# Design review: a minibinder for shikimate kinase

The target was shikimate kinase from Hyphomicrobiales.

Target sequence: MTTRPPALLLLGTSHVGKSTCADRIGRTLGWPVISTDQLARHPGRPWTGVPDPVTEFYLRLTDDAIHWFLRVHHENMRPIIRARIKALREAGGGFILEGAALRPDHLPDWGIGEALAVCLHVEPQALRARIERESRYSQQDDPMKIAIDKFAERSVRENEAFVEAAIRHGIPLMDVTDPKEADRLAGDLTSRLAGARES

Starting minibinder sequence: MTEAEKRVKYLIENGTPENKDEVIKKIREVIREYKKTHSKEEQFDLINKGIKLAKEDYERTGRILRSRIIDKAAFDEINGGKDSGYII

Folding the sequences together gives this model.
């Protein structure tokens, strides 16, 4: 009788490097990588050619309102994520699920006793720098700079909230501020998941 | 507190799982009527205050459903009444 293969859940806010980490591990193990960003819509990165209402969302709502909207969105995603995990486990292979909607507080929903959940986080100034680099912040006009500032504030606030919640729920943290350390930690995760598969 | 704010507050506080769709419709009606006589900035000020009221209601009661009522209505009005794709 074989045990079900493990799963990897990668938690963390936008721009901490979840997708890069997930893709590396998934390629090595031959596991599908699923992003929660593909499961439901939410106002995204304002610099990516978004519809006008998304731009107005960032420009016109307060930082508190923007953050609260995201928290409510993640509450709405709970049954969707639960259903997706059930389907992935019924498919019978290992899988990687990553995304900002995988909130540490929601761990009980996932029903995966064998899963390895890890929360990636980044030093706040480094997180801001990543967002500025991707958005080409210095090249944007003033309305777009304001929208990016709002997005970055939400992301920094979420990064800290995820760290605090991960500690409360006993979810291991991965500080991925330094790219070389991030590479080493991804290798460690890959080795552990490959070893569990052999058991 | 303005009359529109009082109406939004009342609707948030009286929202239940059974009547949520009607509360959403009524909040949209409040916002649409408000738009007739108020600038876009004033309209978003009402929306920001409504979201704040919904957050405070959730913190007091623990009922996330009430927060959904105002968040869904607010986001749809920001989108000009179009379907936002916001999932319930």

All structures and binding outcomes here were predicted by computation, and none was measured.

## 1. p.Phe44Val

The starting design served as the first template, the best design so far against which a mutant was judged. Its Phe44, in helix 3, rested against target Arg60 and Leu61 and was replaced by valine. Affinity annotation (p.Phe44Val): a predicted decline from the template.

Val44 reached only Arg60, and binder Asn48 lost its hydrogen bond to that residue's backbone. Valine was probably too short to cover the hydrophobic Leu61.

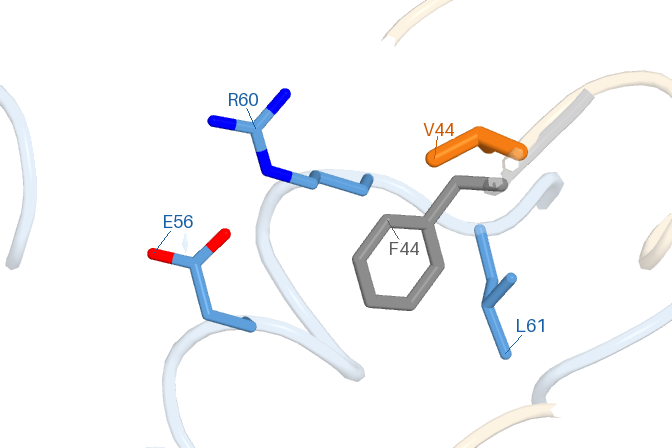
Close-up of p.Phe44Val, with the old side chain in gray, the new one in orange and target Glu56, Arg60 and Leu61 in blue. The close-ups each come from a single predicted structure, whose polar contacts are dashed; the text goes by what most predictions agree on, which may be fewer bonds.

## 2. p.Phe44Arg

This mutant exchanged the same binder ring, which lay on target Arg60 and Leu61, for a long, positively charged side chain. With p.Phe44Arg, predicted binding weakened.

Arg44 also kept Arg60 and lost Leu61. Length alone apparently could not replace an aromatic face, and a positive charge beside Arg60 may have added to the cost.

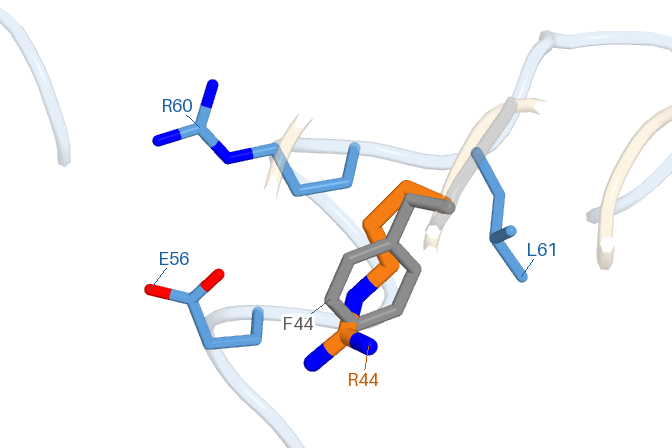
The p.Phe44Arg substitution with target Glu56, Arg60 and Leu61.

## 3. p.Phe75Glu

Binder Phe75, in helix 4, sat against target Pro43, Phe57 and Phe69. Its change to glutamate was worth a look, because it impaired predicted binding.

Of the three partners, Glu75 retained only Phe69. A carboxylate is costly to remove from water, and it probably suited this nonpolar patch poorly.

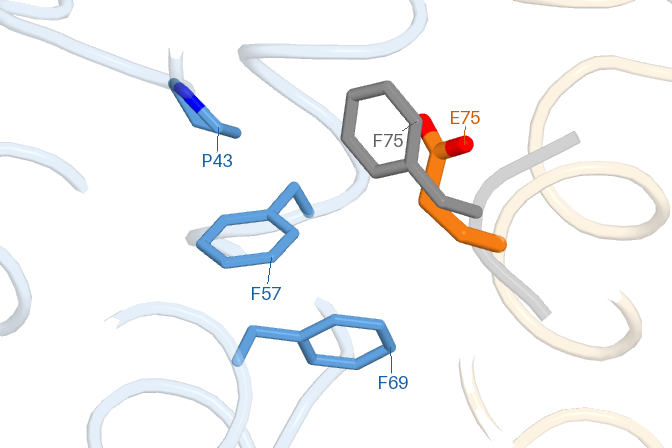
The p.Phe75Glu substitution with target Pro43, Phe57 and Phe69.

## 4. p.Gly85Ser

Serine replaced Gly85, which lay in the binder's C-terminal loop and only grazed target Arg41. Affinity annotation (p.Gly85Ser): no predicted departure from the template.

The binder shifted, leaving Ser85 in faint contact with target Ala40 and His42. Binder Tyr86 gained backbone hydrogen bonds to target His42 and Arg45, while binder Lys40, Phe75 and Ile78 lost some packing. Gains and losses may have cancelled, and the substitution was not kept.

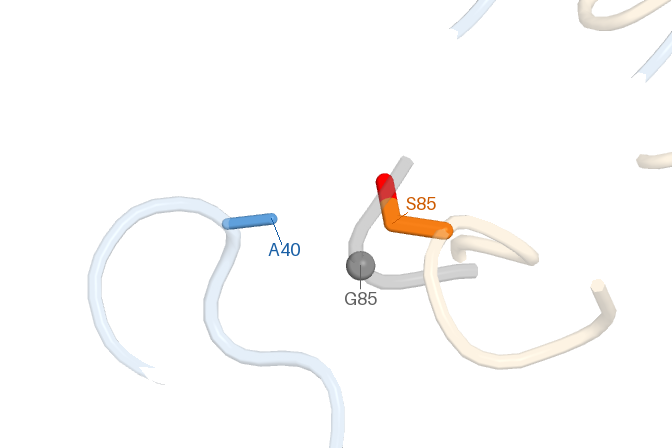
The p.Gly85Ser substitution with target Ala40, the old binder overlaid on the new pose.

## 5. p.Phe44Tyr

This substitution added a hydroxyl to binder Phe44, the ring against target Arg60 and Leu61. With p.Phe44Tyr, modelled binding held steady.

Tyr44 preserved both contacts and formed a hydrogen bond to target Glu56, with no net benefit. Set beside valine and arginine, it suggested that what mattered here was a ring able to reach Leu61. The template kept phenylalanine.

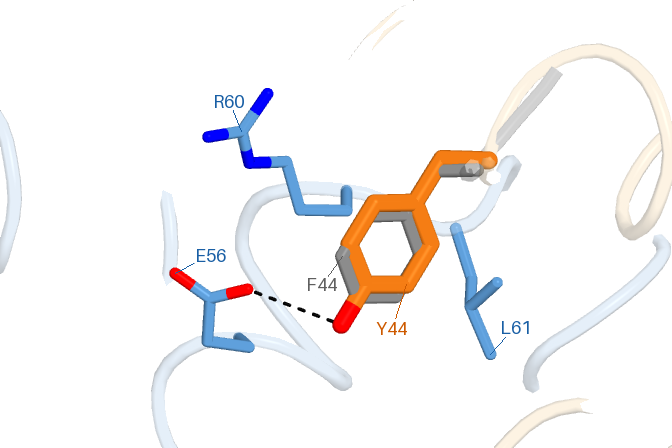
The p.Phe44Tyr substitution with target Glu56, Arg60 and Leu61.

## 6. p.Tyr86Gln

Tyr86, in the binder's terminal loop, made only marginal contact with target Phe69. Its change to glutamine was informative, because it did not move predicted binding.

Gln86 merely brushed target Arg41 and His42. Neither side chain was firmly engaged, so removing the ring probably cost little in this template, which stayed unchanged.

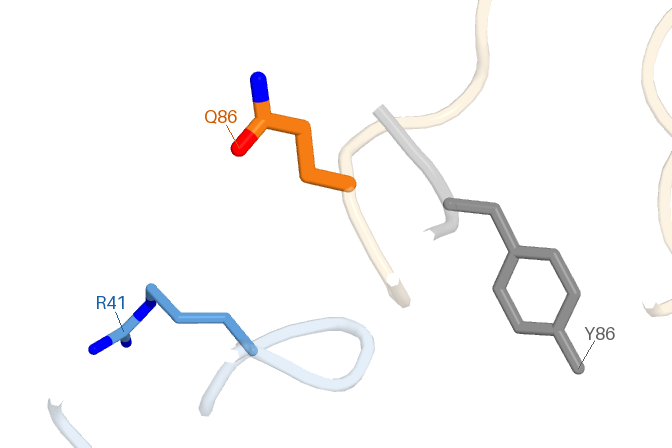
The p.Tyr86Gln substitution with target Arg41, the old binder overlaid on the new pose.

## 7. p.Ser67Leu

Binder Ser67, a small polar residue in helix 4, touched target Trp68 and was replaced by leucine. Affinity annotation (p.Ser67Leu): a predicted improvement over the template.

Leu67 spanned target Trp68 and Val72, plausibly covering nonpolar surface that serine could not reach. The binder's tail also engaged: Ile87 made backbone hydrogen bonds with target Arg41 and His73, and Ile88 met target Phe69. Some of the benefit may therefore have been indirect. This mutant became the template.

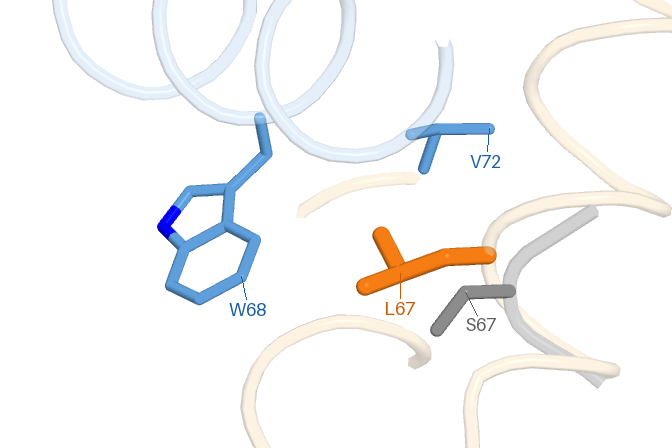
The p.Ser67Leu substitution with target Trp68 and Val72.

## 8. p.Phe75Trp

In the new template, binder Phe75 contacted target Pro43 and Phe69, and this mutant enlarged it to tryptophan. With p.Phe75Trp, predicted binding improved.

Trp75 kept both partners and added target Pro53, Val54 and Phe57. The broader indole probably filled this hydrophobic patch more completely, consistent with the decline when glutamate covered less of it. The template now carried p.Ser67Leu + p.Phe75Trp.

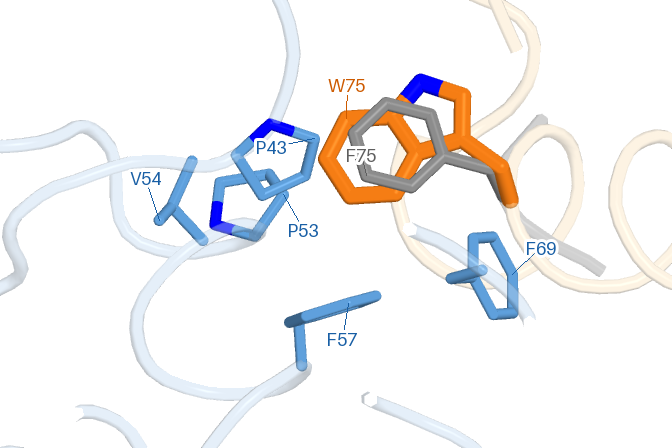
The p.Phe75Trp substitution with target Pro43, Pro53, Val54, Phe57 and Phe69.

## 9. p.Asp71Asn

Binder Asp71, in helix 4, lay against target Phe69 and Val72. Neutralizing it to asparagine was worth a look, because predicted binding did not move.

Asn71 stayed on Phe69, left Val72 and hydrogen-bonded to the backbone of target Trp68. The negative charge appeared dispensable, and the new hydrogen bond brought no net gain. The template retained aspartate.

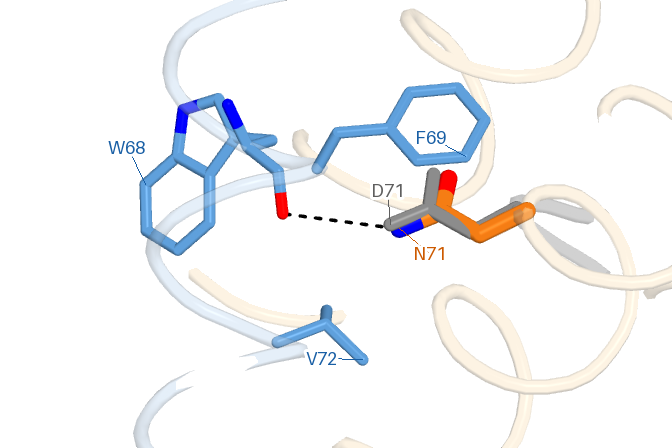
The p.Asp71Asn substitution with target Trp68, Phe69 and Val72.

## 10. p.Asn48Met

Methionine replaced binder Asn48, a helix 3 residue that hydrogen-bonded to the backbone of target Arg60 and Thr62 and nestled against Leu61 and Thr62. Affinity annotation (p.Asn48Met): a large predicted decline from the template.

Met48 found no stable partner, and the binder moved on the target. Methionine cannot reproduce an amide's paired donor and acceptor, which had probably held helix 3 in register.

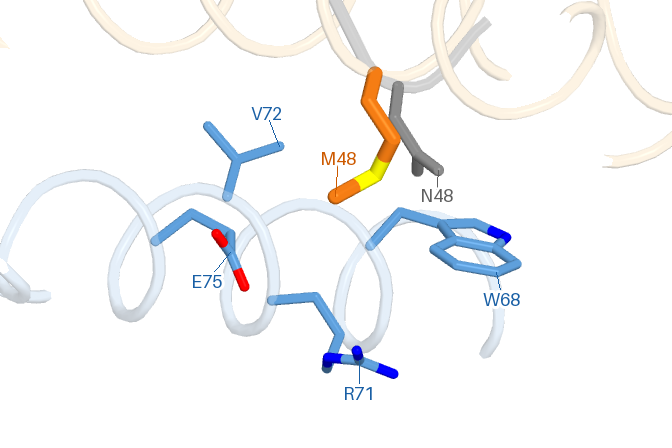
The p.Asn48Met substitution with target Trp68, Arg71, Val72 and Glu75, the old binder overlaid on the new pose.

## 11. p.Ile51Gly

This mutant removed the side chain of binder Ile51, which extended from helix 3 to target Ala65 and Phe69. With p.Ile51Gly, predicted binding weakened sharply.

Gly51 only skimmed target Ala65 and Trp68, the binder repositioned, and its Leu67 came off Trp68. The substitution probably left a gap in the hydrophobic interface, and glycine's flexibility may also have destabilized the helix.

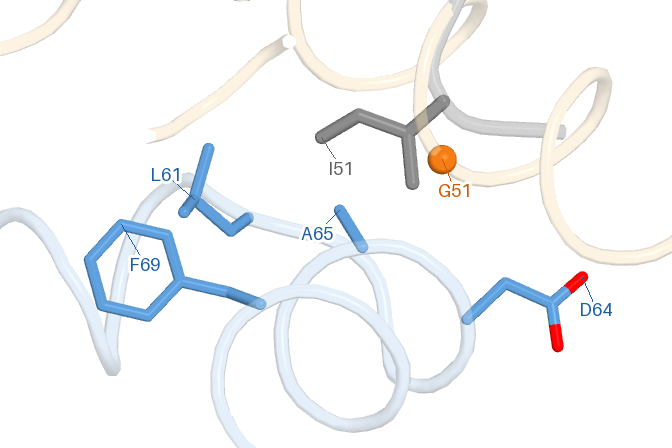
The p.Ile51Gly substitution with target Leu61, Asp64, Ala65 and Phe69.

## 12. p.Tyr86His

In this template, binder Tyr86 was seated against target Arg41, His42, Pro43 and Val54. Its change to histidine deserved attention, because it impaired modelled binding.

His86 lost Val54 and touched the other three only lightly, while binder Lys40 lost its salt bridge to target Glu56. The smaller, more polar ring probably filled the site less well. Glutamine had been tolerated here, but in a template where Tyr86 had little packing to lose.

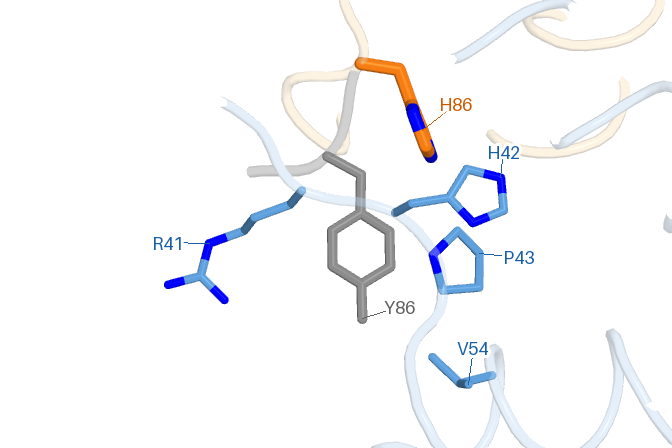
The p.Tyr86His substitution with target Arg41, His42, Pro43 and Val54.

## 13. p.Glu59Arg

Arginine reversed the charge of binder Glu59, a helix 3 residue that scarcely reached target Trp68. Affinity annotation (p.Glu59Arg): a predicted decline from the template.

Arg59 had no lasting contact with the target. Elsewhere, binder Ile51 left target Phe69, and binder Ile87 lost its hydrogen bonds to target Arg41 and His73. The contacts at position 59 itself did not explain the result.

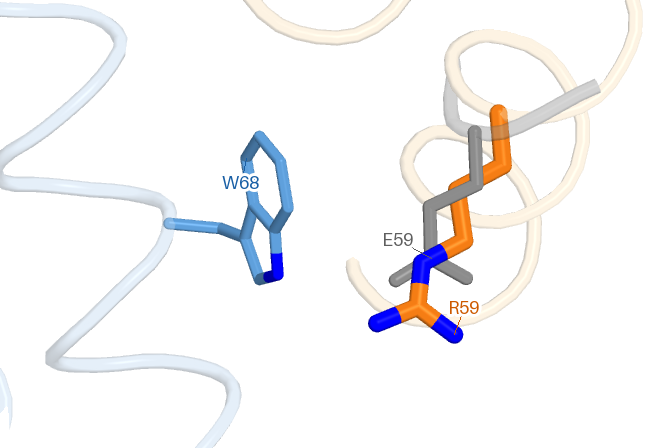
The p.Glu59Arg substitution with target Trp68.

## 14. p.Asn48Phe

This mutant put phenylalanine in place of binder Asn48, the amide bonded to the backbone of target Arg60 and Thr62. With p.Asn48Phe, predicted binding weakened greatly.

The mutant could not be placed reliably on the target, so no new contacts could be assigned. As with methionine, losing the amide was a likely cause, and the bulky ring may also have been hard to accommodate.

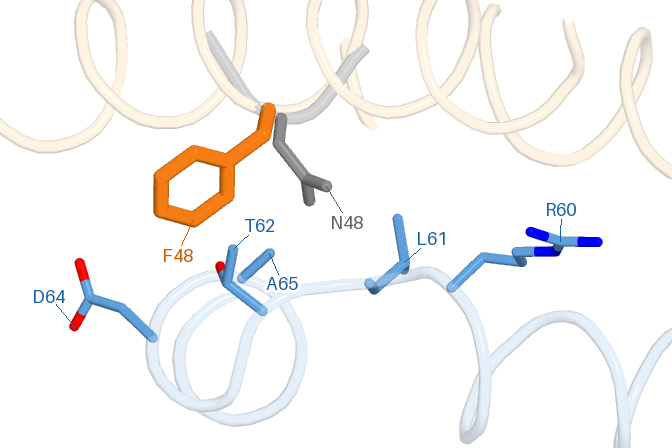
The p.Asn48Phe mutant overlaid on the template's pose, with target Arg60, Leu61, Thr62, Asp64 and Ala65.

## 15. p.Tyr58Asp

Binder Tyr58, in helix 3, leaned on target Trp68. Its change to aspartate was worth a look, because it was predicted to impair binding.

Asp58 did not engage the target consistently, and binder Leu67 slipped off target Val72. A short, charged side chain was probably a poor substitute for an aromatic ring against the indole of Trp68.

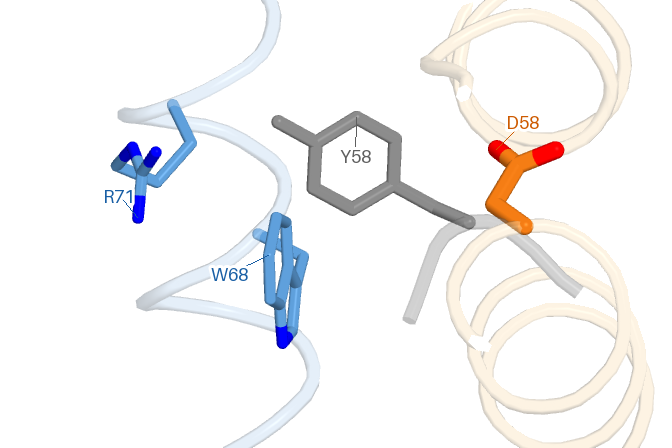
The p.Tyr58Asp substitution with target Trp68 and Arg71.

## 16. p.Asp71Ile

Binder Asp71, still against target Phe69 and Val72, was replaced by hydrophobic isoleucine. Affinity annotation (p.Asp71Ile): no predicted departure from the template.

Ile71 kept both contacts and added target Trp68, but binder Leu67 lost target Val72 and binder Trp75 lost target Val54. Packing seemed to have been redistributed with no overall gain, and the substitution was not carried forward.

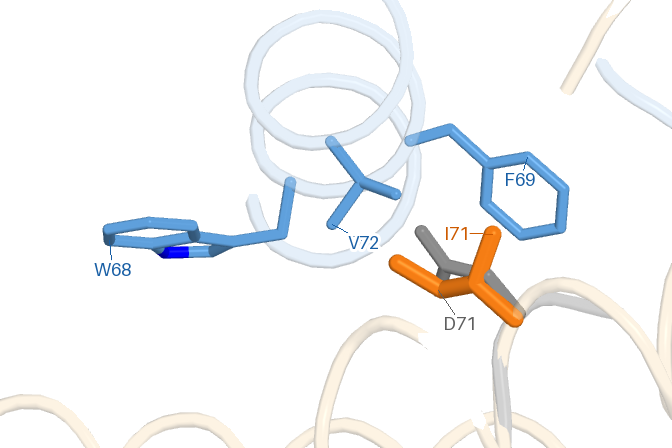
The p.Asp71Ile substitution with target Trp68, Phe69 and Val72.

## 17. p.Leu67Lys

Lysine took the place of binder Leu67, which bridged target Trp68 and Val72. With p.Leu67Lys, computed binding weakened severely.

Like the original serine, Lys67 touched only Trp68. Losing Val72 was probably not the whole explanation, since Leu67 had lost it without penalty in the previous mutant. Bringing a charge onto this nonpolar surface likely contributed.

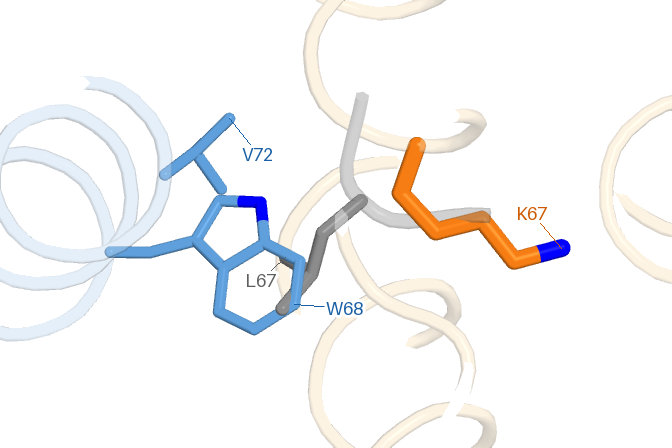
The p.Leu67Lys substitution with target Trp68 and Val72.

## 18. p.Ile47Phe

Binder Ile47, in helix 3, made only glancing contact with target Leu61. Its enlargement to phenylalanine merited a look, because it strongly impaired predicted binding.

Phe47 settled against target Leu61 and Phe69, and binder Glu41 gained a salt bridge to target Arg60. However, binder Lys40 lost both its salt bridge to target Glu56 and its packing against Arg60. The ring may have disturbed the fit of helix 3, although the contacts did not clearly account for so large a decline.

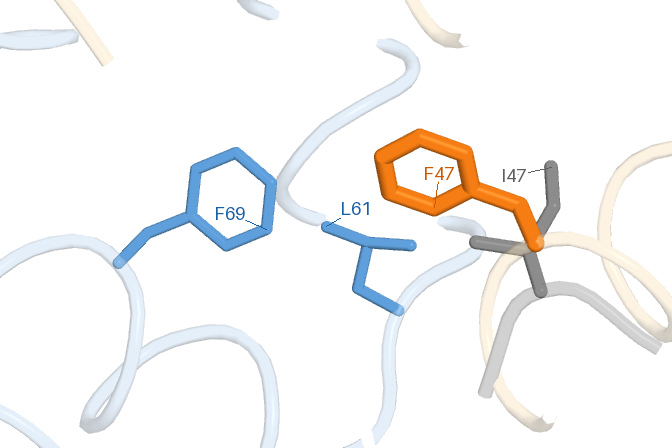
The p.Ile47Phe substitution with target Leu61 and Phe69.

## Final design and what the target favored

The best design was p.Ser67Leu + p.Phe75Trp. It was predicted to bind far better than the starting design, and its interface was modelled with confidence.

Final sequence: MTEAEKRVKYLIENGTPENKDEVIKKIREVIREYKKTHSKEEQFDLINKGIKLAKEDYERTGRILRLRIIDKAAWDEINGGKDSGYII

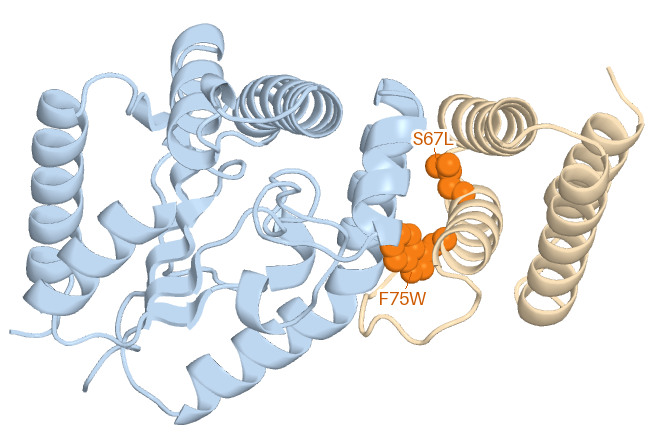
The whole final complex, with the target in pale blue, the binder in pale orange and the substituted Leu67 and Trp75 side chains as orange spheres.

The predictions favored a largely hydrophobic interface with a specific polar anchor. On binder helix 4, position 75 did best with a large aromatic, tryptophan, against target Pro43, Pro53, Val54, Phe57 and Phe69. Binder position 67 did best with a nonpolar leucine across target Trp68 and Val72.

On binder helix 3, they favored Asn48 for its hydrogen bonds to the backbone of target Arg60 and Thr62. Around it, the preferred binder residues were phenylalanine or tyrosine at 44 over target Leu61, isoleucine at 51 against target Ala65 and Phe69, and tyrosine at 58 on target Trp68. Once the binder's tail lay against the target, its Tyr86 was also worth keeping. Binder position 71 was permissive, accepting aspartate, asparagine or isoleucine about equally.

The predictions disfavored the charged residues tried at binder positions 44, 58, 67 and 75, as well as charge reversal at 59. The heaviest penalties came from hydrophobic replacements for Asn48, glycine at 51, lysine at 67 and phenylalanine at 47. Extra contacts alone did not ensure better predicted binding: both gains came from extending an existing contact over adjacent nonpolar target surface.